# Editing an antibody Fv against HypA

Our target is the hydrogenase maturation nickel metallochaperone HypA, from the Parcubacteria group.

Target sequence: MHDLHAADLILKLVLSKANENKLLAVKKIVLELGSVIEHGAAINPDNLAFNIKLLARSTPARNAEIVIKPAAGNSWKLAEIEGD

Starting Fv, with heavy and light chains each numbered sequentially: VH: DVQLQESGPSLVKPSQTLSLTCSVTGDSVTSLMNSWIRKFPGNRLEYMGFVVYNGNTYYNPSLKSRISITRDTSKNQYYLDLNSVTTEDTATYYCANNYLEYWGQGTLVTVSA VL: DIVLTQSPATLSVTPGNSVSLSCRASQSISKDLHWYQQKSHESPRLLIKYASERVSGIPSRFSGSGSGTDFTLSINSVETEDFGMYFCQQDFKVLLTFGGGTKLEIK

Every structure and binding outcome here is a computer prediction, not a measurement.

## 1. Heavy L32Y + heavy F50I

We begin with two heavy-chain residues. Leu32 rests against the target's Leu4 and His5, and Phe50 against its Met1 and Leu54.

Computed binding goes down. The variant has no reliable pose, so we cannot read its contacts or separate the effects of the two edits.

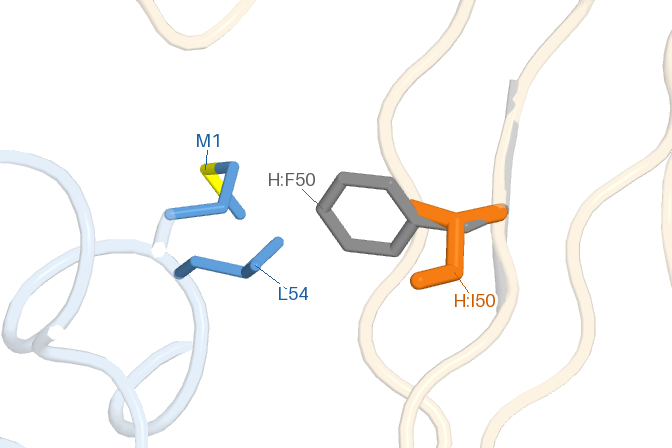
Heavy F50I, overlaid on the earlier pose near target Met1 and Leu54, with the old side chain gray, the new one orange and target residues blue. Each close-up shows one of several predicted models, with close polar atoms joined by dashes; the discussion ignores those that don't recur across predictions.

## 2. Light V94M

Light Val94, in CDR-L3, touches the target's Met1 and Phe50.

With methionine, computed binding stays about level, and we keep valine. The longer side chain meets the same partners, so the extra reach seems to add little.

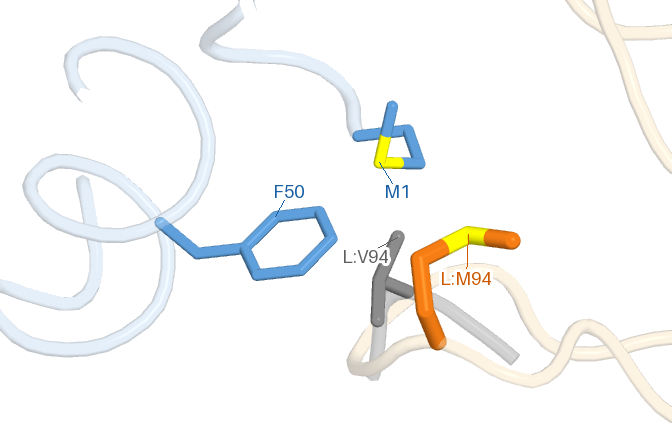
Light V94M beside target Met1 and Phe50.

## 3. Light D32V + light F92W

Light Asp32 only grazes the target's His2 and Ala41. Light Phe92 hydrogen-bonds to target Asn47 through its backbone.

Computed binding goes up sharply, and this becomes the best design so far. Val32 settles against His2, while Trp92 trades the Asn47 bond for packing across target Ala42, Ile43 and Asn44. Light Ser30 gains a hydrogen bond to the Ala42 backbone, and light Asp91 a backbone bond with His2. Removing a poorly paired charge and adding a broader ring could both help, but the credit belongs to the pair.

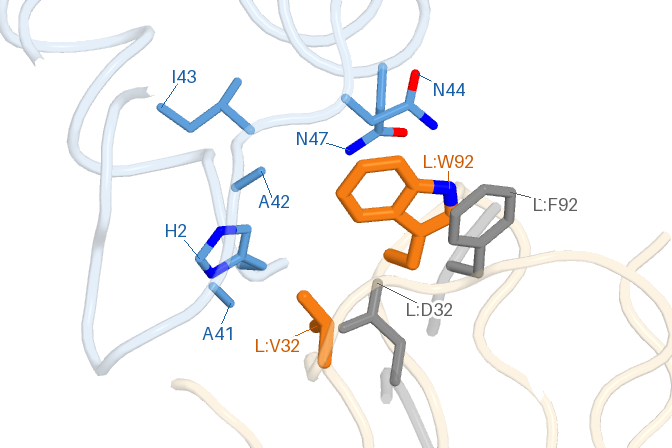
Light D32V + light F92W among target His2, Ala41, Ala42, Ile43, Asn44 and Asn47.

## 4. Heavy Y53G

Heavy Tyr53, in CDR-H2, lies against the target's Asp8 and hydrogen-bonds to it.

Glycine sends computed binding down. It makes no lasting contact with the target, and the likely cost is losing both the ring's surface and a hydroxyl well suited to a carboxylate.

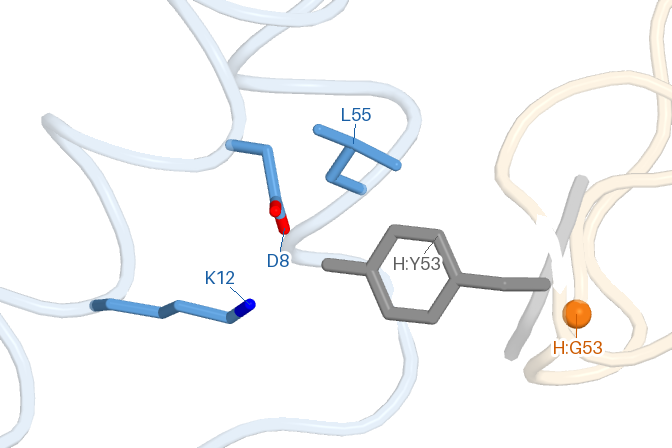
Heavy Y53G near target Asp8, Lys12 and Leu55.

## 5. Heavy F50H

Now we edit heavy Phe50 alone, where it meets target Met1 and Leu54.

Computed binding goes down steeply, and no convincing pose emerges. Histidine keeps a ring, but a smaller, polar one, which probably suits these greasy neighbours poorly.

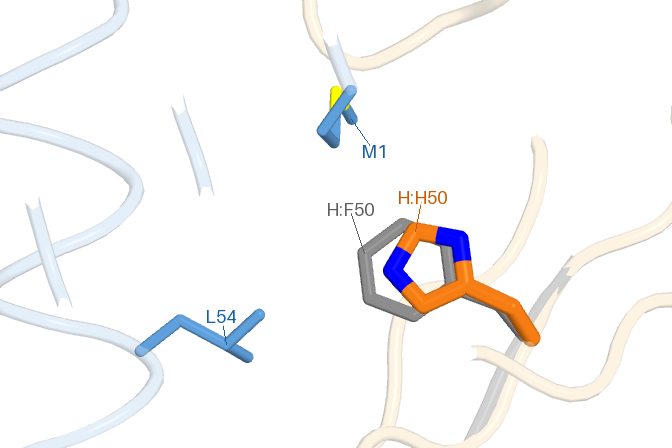
Heavy F50H, overlaid on the earlier pose, with target Met1 and Leu54.

## 6. Heavy F50K + light V94W

Heavy Phe50 and light Val94 both touch target Met1. The phenylalanine also contacts target Leu54, while the valine touches target Phe50 and makes a backbone hydrogen bond to Asn47.

Together the edits take computed binding far down. A buried charge or an oversized ring could be responsible, but with the pose uncertain, both remain guesses.

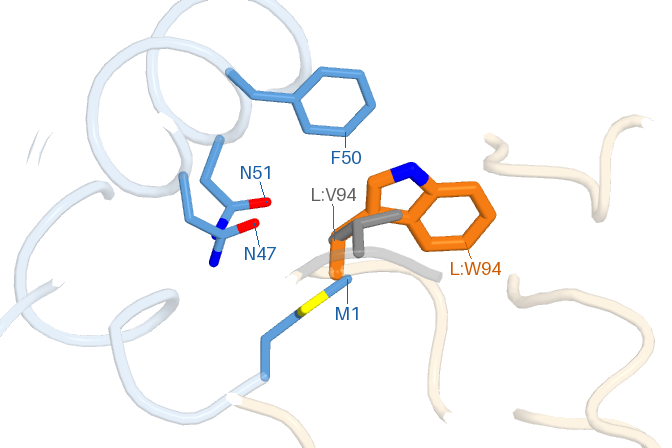
Light V94W, overlaid on the earlier pose, near target Met1, Asn47, Phe50 and Asn51.

## 7. Heavy N56D

Heavy Asn56 hydrogen-bonds to the backbone of target Leu54 and leans on target Arg57. Would an acid suit that spot?

Computed binding goes down. Aspartate touches both residues but forms no salt bridge, and it lacks the amide that can donate to a backbone carbonyl. Heavy Thr57 also loses its backbone bond to Arg57. The edit appears to give up hydrogen bonds for little in return.

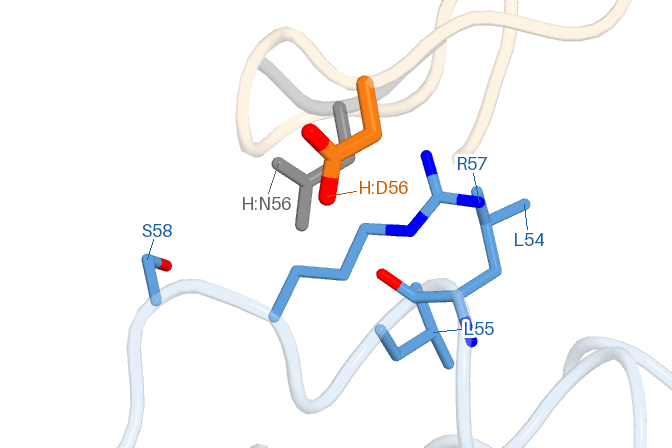
Heavy N56D among target Leu54, Leu55, Arg57 and Ser58.

## 8. Heavy F50Y + light S30W

Heavy Phe50 sits against target Met1 and Leu54, and light Ser30 hydrogen-bonds to the backbone of target Ala42.

We see computed binding go down a long way, with no dependable pose. Tyrosine may push a hydroxyl into a nonpolar spot, and tryptophan may crowd the target's loop. We cannot say which matters more.

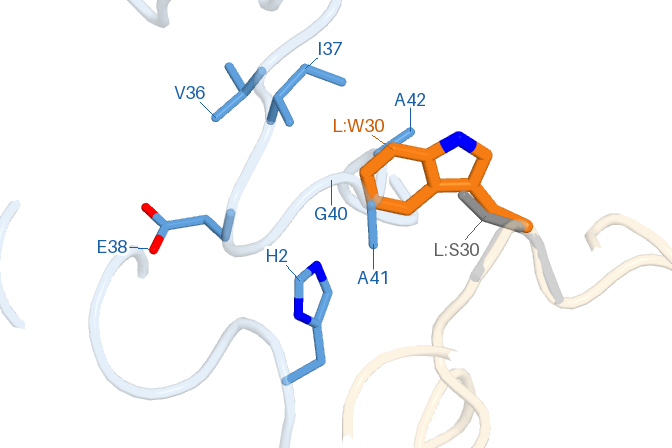
Light S30W, overlaid on the earlier pose, near target His2, Gly40, Ala41 and Ala42.

## 9. Heavy N98D

Heavy Asn98, in CDR-H3, has no persistent contact with the target.

Computed binding goes up, so we carry Asp98 forward. It makes no stable contact either. Elsewhere, light Lys93 now touches target Asn47, and heavy Phe50 slips off target Met1. These shifts do not clearly explain the gain.

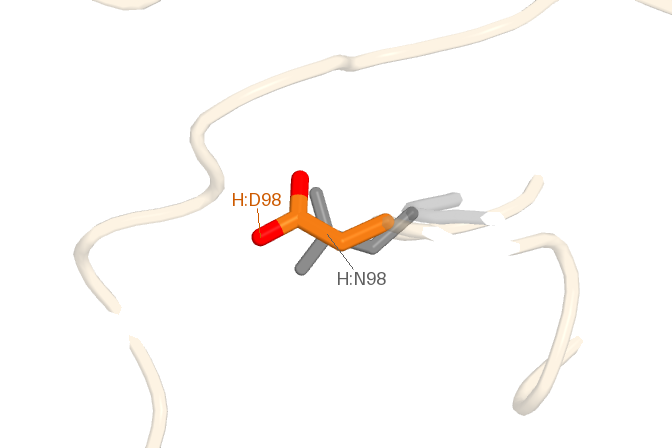
Heavy N98D, with no target residue close enough to be drawn.

## 10. Heavy M33A

Heavy Met33, in CDR-H1, presses against the target's Met1 and Leu4.

Trimming it to alanine makes computed binding go up, and we have a new best design so far. Ala33 touches only Met1, but heavy Asp98 now hydrogen-bonds to target His5, heavy Phe50 regains Met1, and heavy Tyr53 reaches target Leu55. Some contacts fade, including those of heavy Tyr99 and light Val94 with Met1. The smaller side chain may let its neighbours seat better.

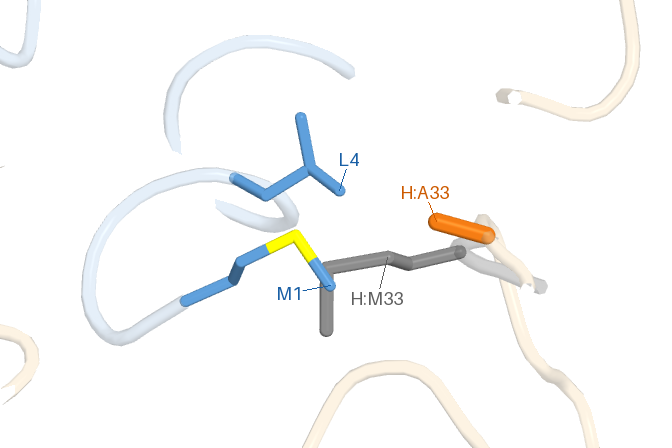
Heavy M33A beside target Met1 and Leu4.

## 11. Heavy L32A + heavy Y58N

Heavy Leu32 spans Leu4, His5 and Asp8 on a target helix, and heavy Tyr58 rests on target Phe50.

Down goes computed binding, by a wide margin. Asn58 still touches target Phe50, but Ala32 reaches only Leu4. Heavy Asp98 and Tyr99 both lose His5, and heavy Thr57 loses its bond to target Arg57. A looser hold on the helix and the missing aromatic ring may each contribute.

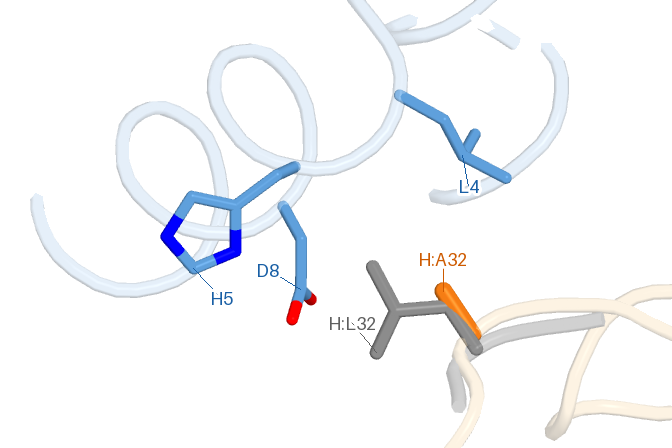
Heavy L32A near target Leu4, His5 and Asp8.

## 12. Heavy F50G

In the best design so far, heavy Phe50 still contacts target Met1 and Leu54.

Without that side chain, computed binding goes down heavily. Glycine holds neither partner, heavy Asp98 loses its bond to target His5, and light Lys93 leaves target Asn47. Taken with the histidine variant, this suggests the site needs nonpolar bulk, and that it supports contacts beyond its own.

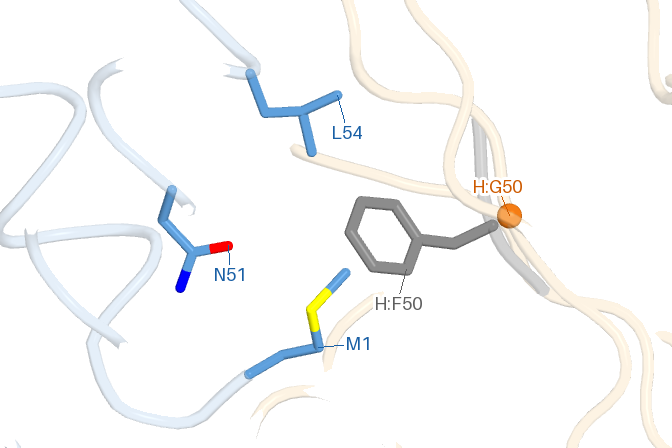
Heavy F50G with target Met1, Asn51 and Leu54.

## 13. Light E53Q + light W92Y

Light Glu53 touches and hydrogen-bonds to target His39. Light Trp92 covers target Ala42, Ile43 and Asn44.

For this pair, computed binding goes down. Gln53 bonds to the His39 backbone but no longer packs against that residue, and Tyr92 keeps only Asn44. Light Ser30 picks up packing on Ala42, and light Leu96 on target Met1, evidently without making up the difference. Either edit could account for the drop.

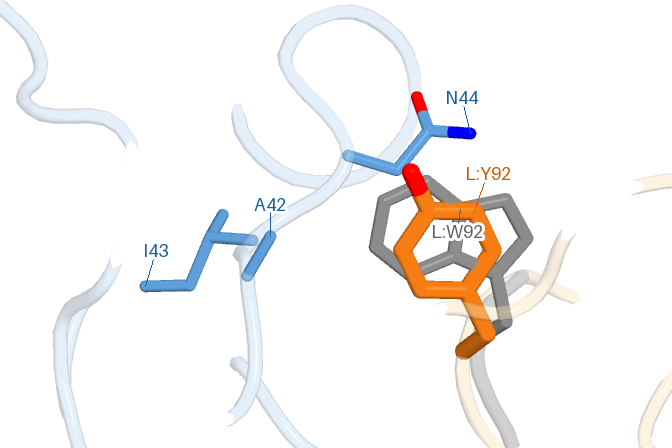
Light W92Y beside target Ala42, Ile43 and Asn44.

## 14. Heavy N56E + light W92Y

Here the same edit to light Trp92, over target Ala42 to Asn44, has a different partner. Heavy Asn56 bonds to the target's Leu54 backbone and touches Leu54 and Arg57.

Computed binding is essentially unchanged, and neither edit is kept. Glu56 loses the backbone bond but forms the salt bridge to Arg57 that the shorter aspartate did not. Tyr92 again holds only Asn44. Perhaps the salt bridge offsets a cost of tyrosine, or perhaps both edits are nearly neutral.

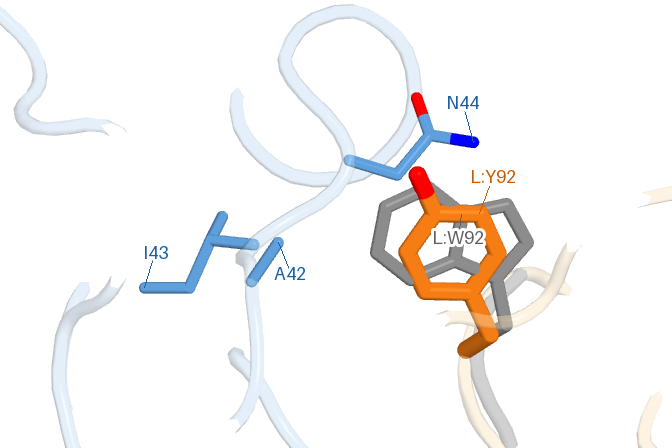
Light W92Y with target Ala42, Ile43 and Asn44.

## 15. Light K31M

Light Lys31, in CDR-L1, just brushes the target's Gly40 and Ala41.

Methionine brings computed binding down. It only skims Gly40, and although light Trp92 gains a backbone bond to target Asn44, light Ser30 loses its bond to Ala42 and light Lys93 leaves Asn47. The lysine may matter indirectly, through its charge or the seating of its loop.

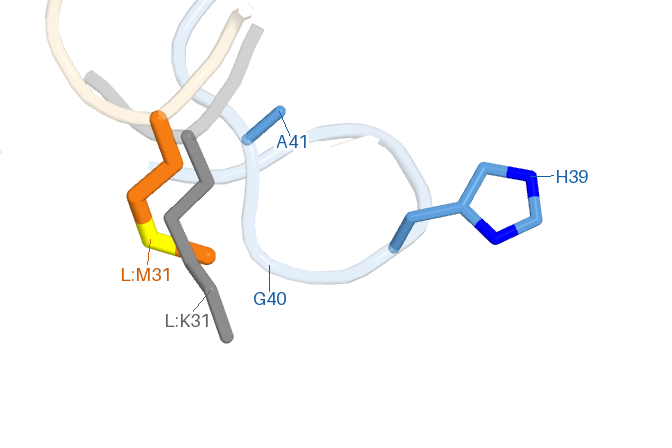
Light K31M near target His39, Gly40 and Ala41.

## 16. Light K31F

What about an aromatic ring in place of light Lys31, with its faint touch on target Gly40 and Ala41?

Computed binding goes down here too. Phe31 does pack against Gly40, Ala41 and Ala42, but the same light Ser30 and Lys93 contacts disappear, along with heavy Thr57's bond to target Arg57. Added packing apparently does not repay the disturbance.

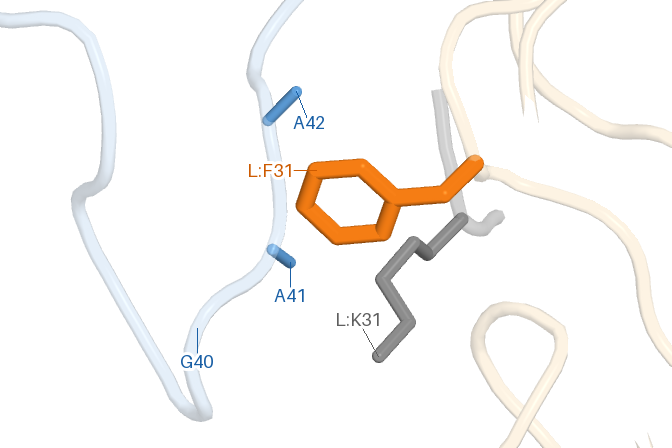
Light K31F with target Gly40, Ala41 and Ala42.

## What the predictions favor

The best design overall carries light D32V + light F92W + heavy N98D + heavy M33A. Its computed binding is far above that of the start, and its interface is predicted with confidence.

Final sequence: VH: DVQLQESGPSLVKPSQTLSLTCSVTGDSVTSLANSWIRKFPGNRLEYMGFVVYNGNTYYNPSLKSRISITRDTSKNQYYLDLNSVTTEDTATYYCANDYLEYWGQGTLVTVSA VL: DIVLTQSPATLSVTPGNSVSLSCRASQSISKVLHWYQQKSHESPRLLIKYASERVSGIPSRFSGSGSGTDFTLSINSVETEDFGMYFCQQDWKVLLTFGGGTKLEIK

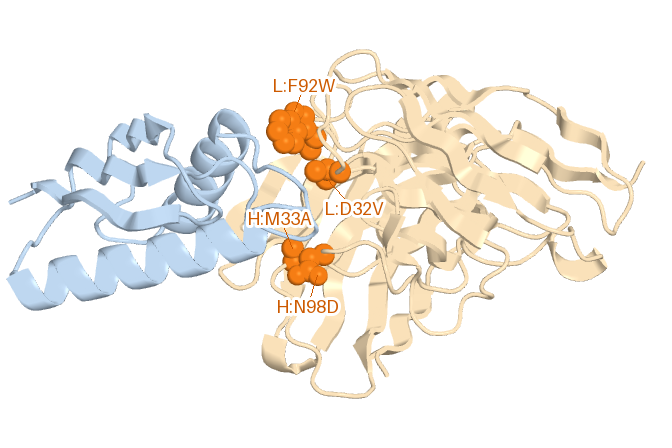
The whole final complex, with the target pale blue, the binder pale orange and side chains that differ from the start as orange spheres.

So what does HypA want? Over its Met1 and Leu54, the predictions favor phenylalanine at heavy 50, and every variant replacing it fares worse. Along the helix bearing Leu4, His5 and Asp8, they favor a small residue at heavy 33, aspartate at heavy 98 and tyrosine at heavy 53. Heavy Leu32 on that helix and heavy Tyr58 on target Phe50 look worth keeping, though neither is edited alone. Near target Leu54 and Arg57, heavy 56 suits an amide donor, or possibly an acid long enough to form a salt bridge.

On the light chain, the large predicted gain comes from valine at 32 against target His2 together with tryptophan at 92 across Ala42 to Asn44. Light 94 accepts valine or methionine.

The predictions argue against emptying heavy 50 or making it polar, stripping the side chain from heavy 53, putting aspartate at heavy 56, and swapping light Lys31 for a large hydrophobic residue. Above all, they favor edits that let the neighbouring residues sit well against the target, even when the edited residue touches little itself.